# Substitutions in a minibinder against an XRE-family regulator

A leucine near the N terminus stands out on the target, a putative XRE-family transcriptional regulator from Burkholderiales. It belongs to a largely nonpolar stretch, followed by a helix rich in charged side chains. A 91-residue minibinder faces both with its first two helices.

Target sequence: MSTFSLALPDEICRELGQRVHDRRVGMNLPASELAARIGVSHRTVLRFEATGKCTLDTFVKILEALGAIEDLQPVLAAPVQSVAEMRERATASTRKRAYRKRTNP

Starting design: SKEEFRFVLRIARRRAEKFKKGLSRKKFRDIRRHMRKQLEFILKQVEGSSPEFAAEASSLLKKVKKPGISYKELRRINEDQIRLLERILAQ

The predicted pose of the binder on its target:
């Protein structure tokens, strides 16, 4: 469950910068080494951690380097009738059907 | 949860710094709107367990919704929200 809906976009960016900082430090990964791995300047990493501002390309590369790329997968993904997928799997031995009726999760 | 309260507290503290610098009309309106949402969140989280905190959150929510609220009033509500959150997290 996310409380990001309680914050302004710039506040969310600043929070993400802080989270990147915390994860990188927790991995004992110097900012200079992170920068080198993703092909940006050391200053670019430090600026992002302090302000939450960078290009989208840089943000994606940061997530990849920190092992967090999968967290991006559901962002803006189209709803894929996942209840229907689960019912298809459950009825595969007999029969299946698709549903689109539940409250939005 | 405590982490959600910590997040809202970090936001409120960062906003206190913004109030010191001054706000555009647009930013003032945006912050007011989100402070209302945050106070509604706080109220919902504490109303089943603490009548005292619920009353405080409800009072601040009333104040933030007041038509014609001034800059000074909104800034004070943000300060009161910080103190409320600090007390909630201290228990």
């Amino acid at each position: 469950m996310s409380t990001f809906s309680l914050a302004l976009p710039d506040e969310i960016c600043r929070e993400l910068g802080q989270r990147v900082h915390d994860r990188r430090v927790g991995m004992n990964l110097p900012a200079s080494e992170l920068a080198a791995r993703i092909g940006v300047s050391h200053r670019t990493v430090l600026r992002f951690e302090a302000t939450g501002k960078c290009t989208l390309d840089t943000f994606v590369k940061i997530l990849e380097a920190l092992g967090a790329i999968e967290d991006l997968q559901p962002v803006l993904a189209a709803p894929v009738q996942s209840v229907a997928e689960m019912r298809e799997r459950a009825t595969a031995s007999t029969r299946k059907r698709a549903y689109r009726k539940r409250t939005n999760p | 949860s405590k982490e959600e309260f910590r997040f809202v507290l970090r936001i409120a503290r960062r906003r206190a710094e913004k109030f010191k610098k001054g706000l555009s009309r647009k930013k003032f309106r945006d912050i007011r709107r989100h402070m209302r949402k945050q106070l509604e969140f706080i109220l919902k989280q504490v109303e089943g367990s603490s009548p005292e905190f619920a009353a405080e959150a409800s009072s601040l929510l009333k104040k933030v919704k007041k038509p014609g609220i001034s800059y000074k009033e909104l800034r004070r509500i943000n300060e009161d929200q910080i103190r409320l959150l600090e007390r909630i997290l201290a228990q």

All structures and binding outcomes here are computed predictions, and none is an experimental measurement. Each step modifies the working design, the best so far, and is compared with it. Residues are the binder's unless marked as the target's.

## E4->L and R10->N

Q: What happens when helix 1 gives up charge through E4->L and R10->N?

A: The variant ranks far lower. Beforehand, E4 rests on target T3 and R10 forms a salt bridge with target E15. Afterward, the binder cannot be placed reliably. Neutral asparagine cannot keep that bridge, which may contribute.

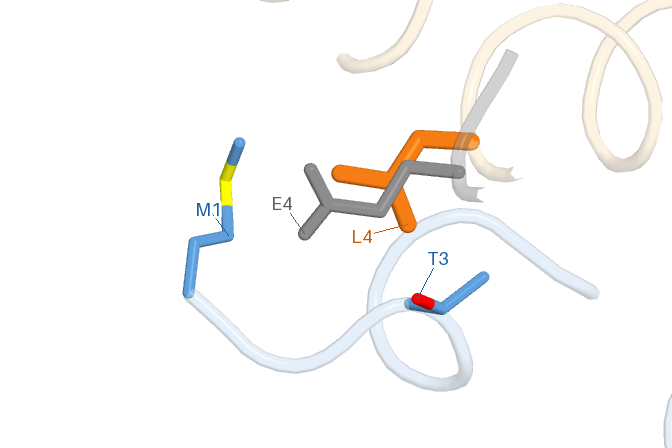
E4->L near target M1 and T3, with the old side chain gray, the new one orange and target residues blue. These views use one predicted model apiece and draw its polar contacts as dashes; the text counts only contacts that most of the models share.

## E4->Y, D30->I and Q38->W

Q: How do the more hydrophobic E4->Y, D30->I and Q38->W fare?

A: They are predicted to diminish binding greatly. The original residues touch target T3, L8 and L6, respectively, and Q38 also hydrogen-bonds to the target L6 backbone. With no dependable model of the new complex, the cause stays open.

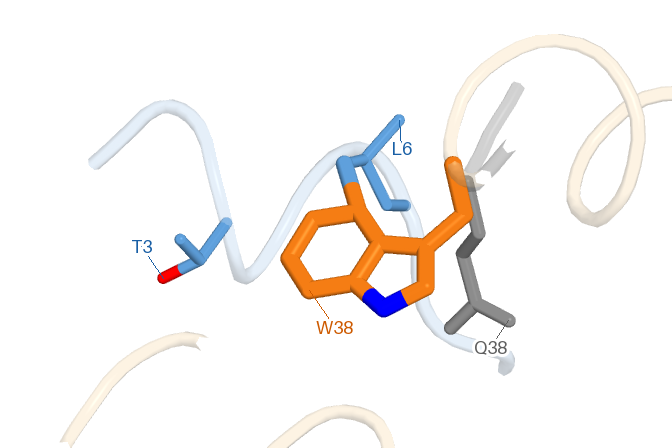
Q38->W with target T3 and L6.

## R33->K and H34->Y

Q: What do R33->K and H34->Y do on helix 2?

A: The predicted effect is strongly positive, and both enter the working design. Position 33 has no lasting target contact either way. Y34 keeps histidine's packing on target A7 and L8 and adds target L6, so the larger ring plausibly covers this nonpolar stretch better, though it is not tested alone.

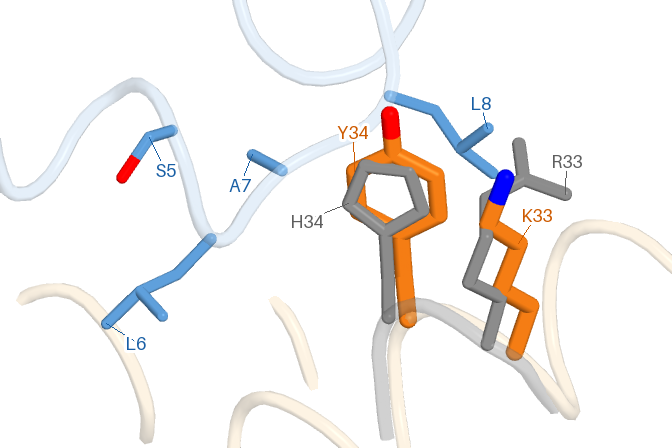
H34->Y and R33->K with target S5, L6, A7 and L8.

## R25->K and E79->D

Q: Do the charge-preserving R25->K and E79->D make a difference?

A: The ranking is essentially unchanged, and neither is kept. Loop position 25 and position 79 on helix 4 lack persistent target contacts before and after.

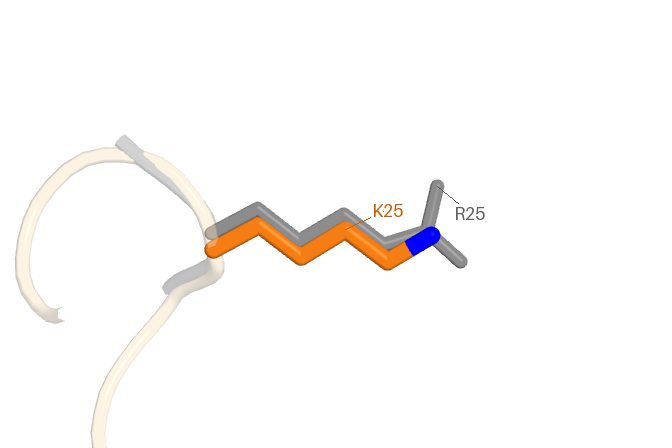
R25->K, with no target residue near enough to draw.

## F7->Y and K18->N

Q: What follows from F7->Y and K18->N on helix 1?

A: This pair ranks much lower. Y7 retains the ring's packing on target T3, F4 and E15 but loses target A7, while N18 gives up the salt bridge to target D10. The added hydroxyl may fit poorly, but the substitutions are not separated here.

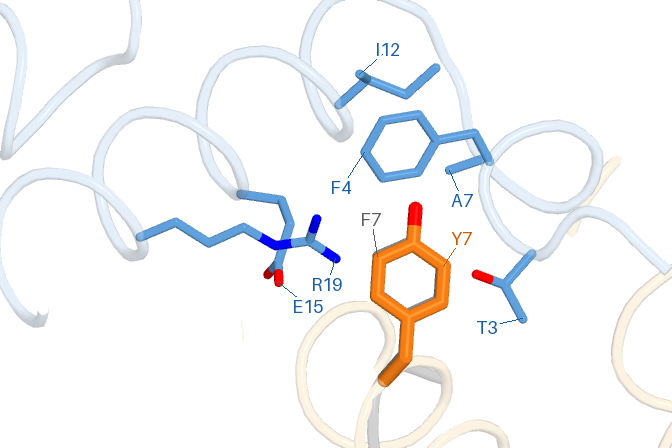
F7->Y with target T3, F4, A7 and E15.

## R14->K and F41->R

Q: How does the design respond to R14->K and F41->R?

A: Predicted binding diminishes sharply. Binder R14 packs against target R14, despite their like charges, and pairs with target E15, whereas K14 only grazes target Q18. K18 now lies near target R14 too. On helix 2, R41 still meets target L6, but a charged group probably suits leucine less than phenylalanine does.

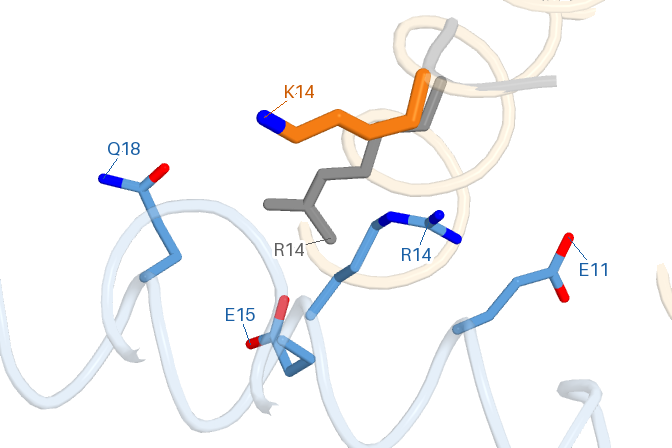
R14->K with target E11, R14, E15 and Q18.

## R10->L, R14->K and Q38->W

Q: Where does the combination R10->L, R14->K and Q38->W rank?

A: Far lower, and without a trustworthy binding position. In the working design both arginines pair with target E15, and Q38 hydrogen-bonds to the target L6 backbone. Disturbing these polar contacts together may be the cost.

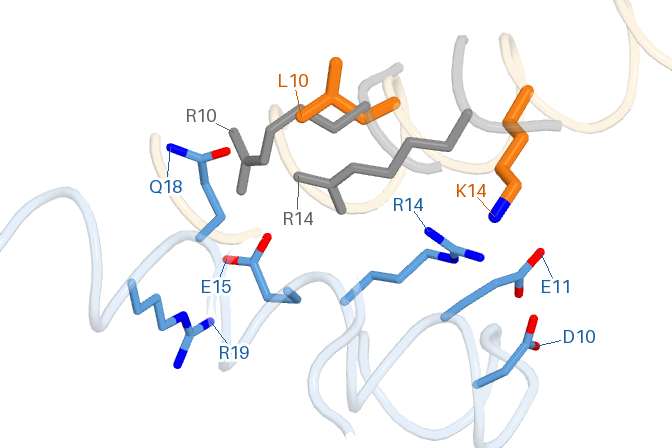
R14->K and R10->L with target R14, E15 and R19.

## E4->Q and R14->W

Q: What comes of E4->Q and R14->W?

A: The predicted effect is about neutral, so the working design stands. Q4 turns a faint contact with target T3 into a hydrogen bond. W14 lies against target R14 and E15, shedding both the like-charge pairing and the salt bridge. E17 and K18 gain bridges to target R14 and E11, respectively. Gains and losses may cancel.

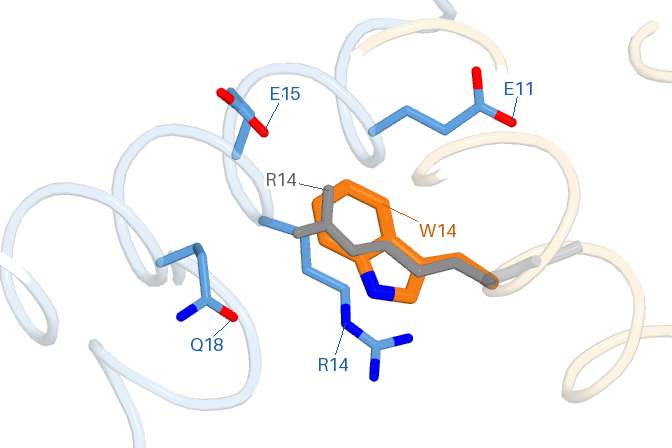
R14->W with target E11, R14, E15 and Q18.

## R14->L and F41->A

Q: What if side chains shrink through R14->L and F41->A?

A: The design ranks lower. L14 stays against target R14 but loses the bridge to target E15, and A41 scarcely reaches target L6. Those losses seem to outweigh new contacts from R15 and K18 to target E11.

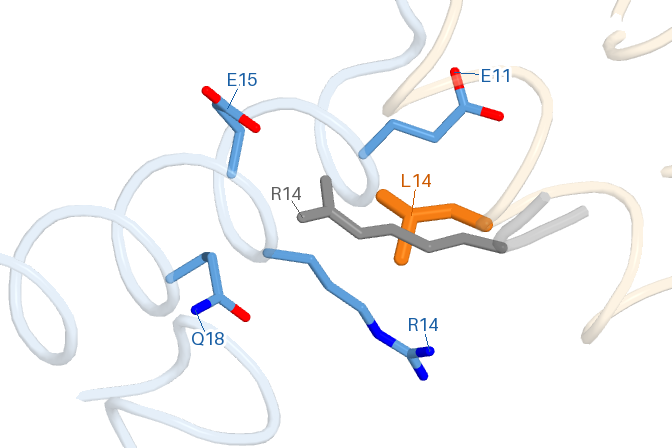
R14->L with target E11, R14, E15 and Q18.

## F7->L, I11->K and K27->M

Q: How do F7->L, I11->K and K27->M affect the complex?

A: Their predicted effect is strongly negative, and the binder's placement becomes uncertain. They remove the ring lying on target T3, F4, A7 and E15, put charge where I11 meets target A7 and E11, and remove K27's bridge to target D10. Any of these could matter.

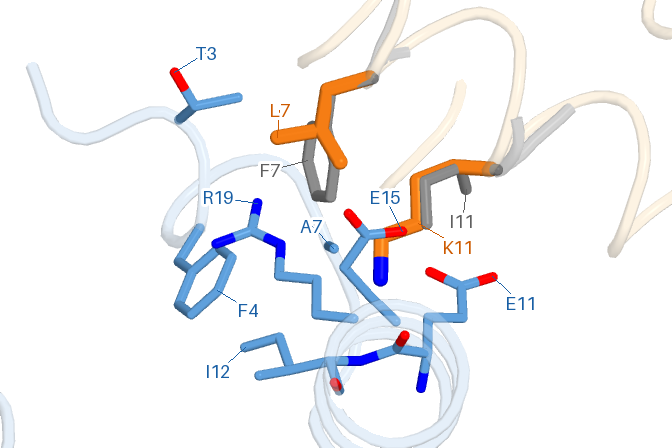
I11->K and F7->L laid onto the earlier design's pose, with target F4, A7, E11 and E15.

## K18->R and D30->F

Q: What is the result of K18->R with D30->F?

A: The variant ranks much lower. R18 still pairs with target D10, F30 still touches target L8, and binder R14 no longer has its charge close to target R14. These contacts do not explain the drop.

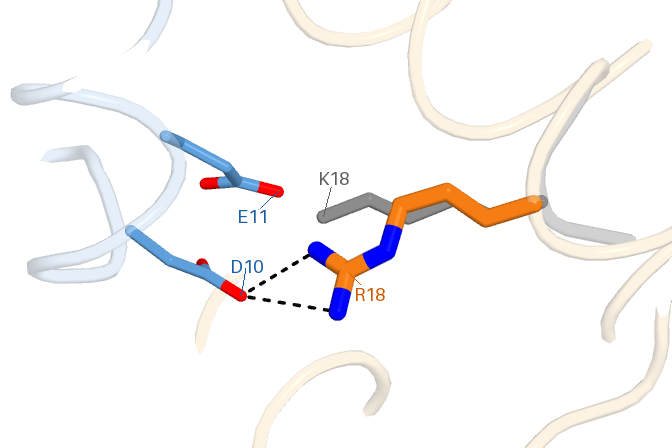
K18->R with target D10 and E11.

## R14->M, K18->N and Y34->K

Q: What happens with R14->M, K18->N and Y34->K?

A: Together they are predicted to boost binding, and all join the working design. M14 trades arginine's salt bridge for packing across target E11, R14 and E15, plausibly relieving repulsion from target R14. K34 preserves the packing on target L6, A7 and L8 and adds a hydrogen bond to the target S5 backbone, as suits a hydrocarbon chain with an amine tip.

R15 also gains packing on target E11 and a hydrogen bond to the target L6 backbone. N18 loses the bridge to target D10 and F7 loses target A7, so both contacts appear dispensable here. No substitution can take sole credit.

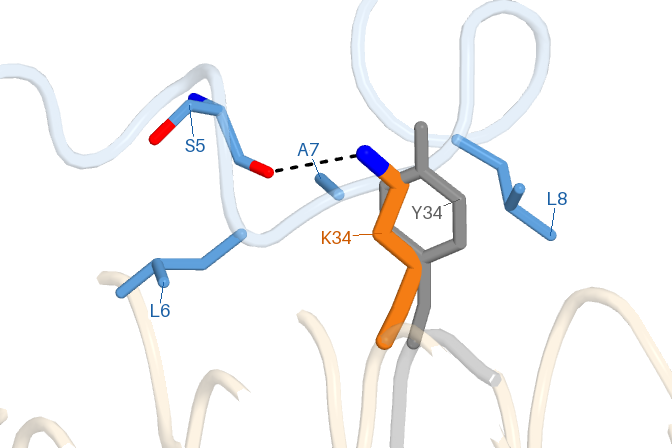
Y34->K with target S5, L6, A7 and L8.

## R15->V, K27->E and F41->Y

Q: How do R15->V, K27->E and F41->Y fare?

A: The predicted effect is negative. Short V15 loses the salt bridge to target E11 and the backbone bond to target L6. E27 loses target L8 and D10, perhaps because the acids repel. Y41 keeps target L6 but leaves target T3.

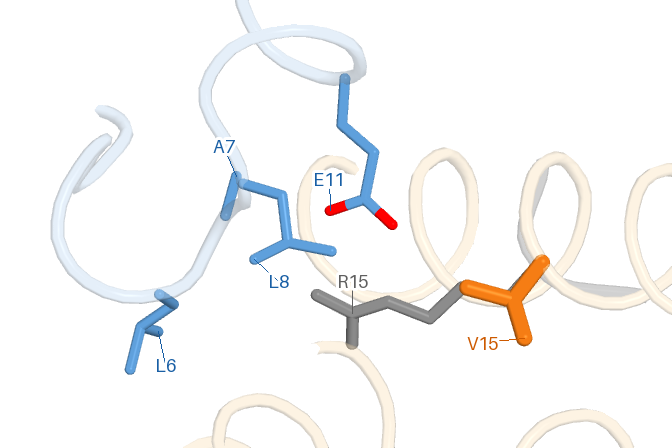
R15->V with target L6, A7, L8 and E11.

## K34->H, Q38->I and E47->G

Q: What do K34->H, Q38->I and E47->G do along helix 2?

A: The variant ranks about level and is not adopted. H34 keeps the packing on target L6, A7 and L8 without the backbone bond to target S5. Before and after, position 38 only brushes target L6 and position 47 has no regular partner.

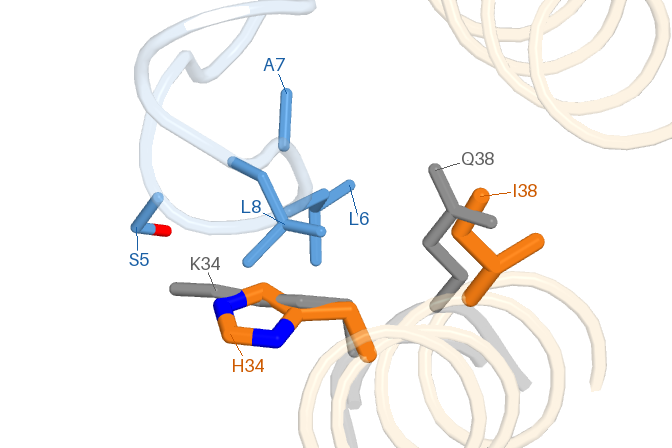
K34->H and Q38->I with target S5, L6, A7 and L8.

## I11->W, Q38->W and F41->H

Q: What effect do the rings of I11->W, Q38->W and F41->H have?

A: They are predicted to diminish binding greatly. W11 extends beyond target A7 and E11 to target T3, F4 and L6. W38 settles on target L6, and H41 exchanges target T3 for M1. However, F7 loses target F4 and M14 loses target E15, suggesting that the bulk displaces useful packing.

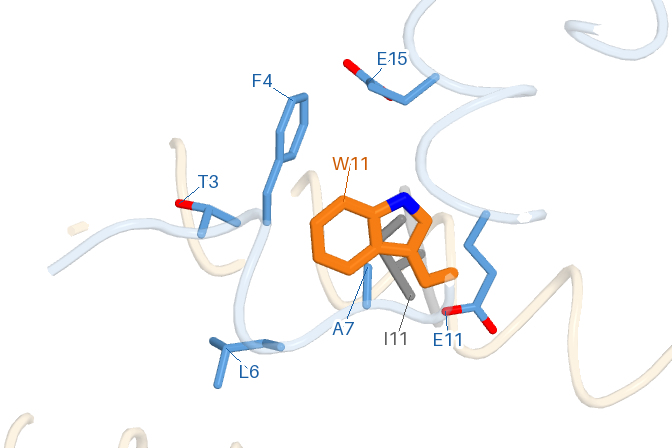
I11->W with target T3, F4, L6, A7 and E11.

## E4->D, I11->V and I31->R

Q: Where do E4->D, I11->V and I31->R leave the design?

A: It ranks lower. Shorter D4 holds target T3 but loses target M1, while V11 keeps target A7 and E11. Position 31, previously marginal, gains a salt bridge to target E11, but K27's bridge to target D10 disappears, possibly a poor exchange.

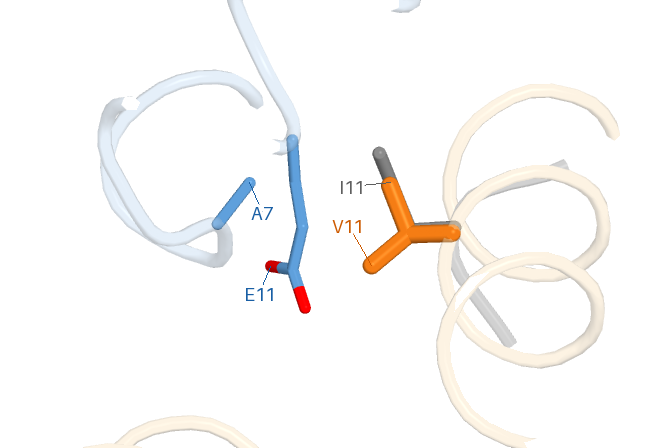
I11->V with target A7 and E11.

## K34->W and F41->V

Q: What follows from K34->W and F41->V?

A: The predicted effect is large and negative. W34 keeps lysine's contacts and adds a backbone hydrogen bond to target A7. Yet V41 loses target T3, retaining target L6, and R15 loses its bond to the target L6 backbone. Thinner packing at 41 or crowding at 34 could be responsible.

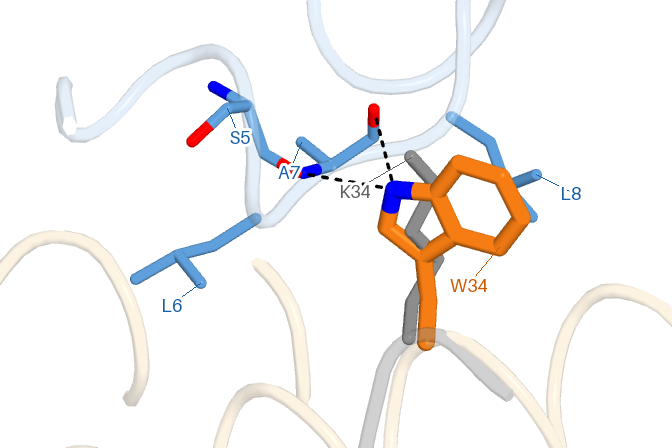
K34->W with target S5, L6, A7 and L8.

## I11->K, K37->D and F41->Y

Q: How does the design take I11->K, K37->D and F41->Y?

A: It ranks far lower. K11 keeps isoleucine's packing, adding a backbone bond to target E11 and a salt bridge to target E15, which M14 stops touching. Position 37 still skims target S5 and L6, and Y41 loses target T3. Burying lysine's charge may cost more than its new bonds return.

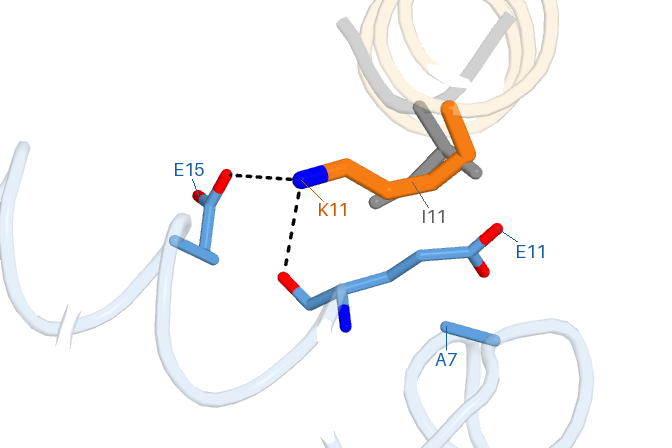
I11->K with target A7, E11 and E15.

## M14->Y, R15->G and K34->H

Q: What comes of M14->Y, R15->G and K34->H?

A: Binding is predicted to diminish. Y14 keeps methionine's packing and hydrogen-bonds to target E15, while H34 loses the bond to target S5. G15 forfeits arginine's bonds to target L6 and E11 and may loosen the helix. Since K34->H also appears in a neutral step, glycine is a likelier suspect.

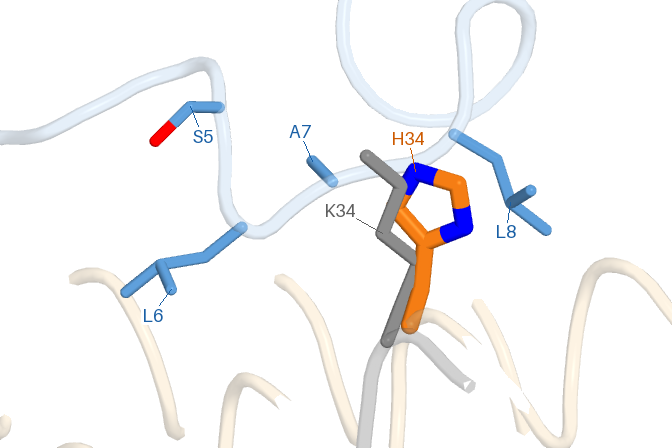
K34->H with target S5, L6, A7 and L8.

## What this target wants from a binder

The best design overall comes from the step combining R14->M, K18->N and Y34->K, and it also carries R33->K. It ranks far higher than the start, with a confidently modelled interface.

Final design: SKEEFRFVLRIARMRAENFKKGLSRKKFRDIRKKMRKQLEFILKQVEGSSPEFAAEASSLLKKVKKPGISYKELRRINEDQIRLLERILAQ

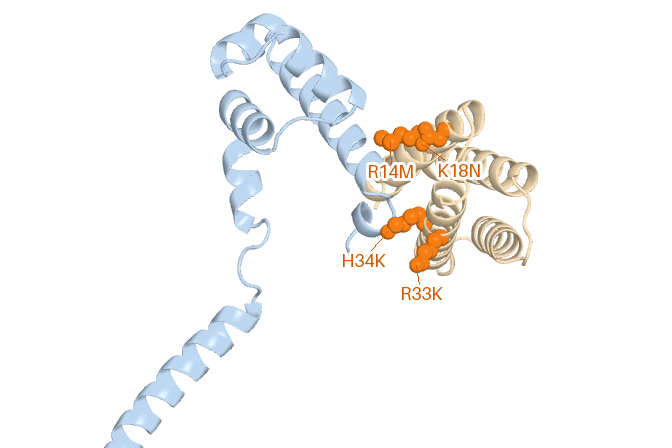
The final complex, with the target pale blue, the binder pale orange and side chains that differ from the start as orange spheres.

On helix 1, the predictions favor phenylalanine at 7 against target T3 and F4, a compact hydrophobe at 11 against target A7, and flexible, neutral methionine at 14 beside target R14. Positive side chains at 10 and 15, and at 27 on helix 2, meet target E15, E11 and D10, respectively.

Around target L6 and L8, they favor phenylalanine at 41, aspartate retained at 30, and a side chain at 34 that lies along the nonpolar stretch, as lysine does while also reaching the backbone.

Because the substitutions come in groups, these preferences are inferences. The predictions argue against charge or great bulk at 11, replacing F41, and stripping the positive charges at 10, 15 and 27. They also discourage adding contacts at the expense of a neighbor's packing.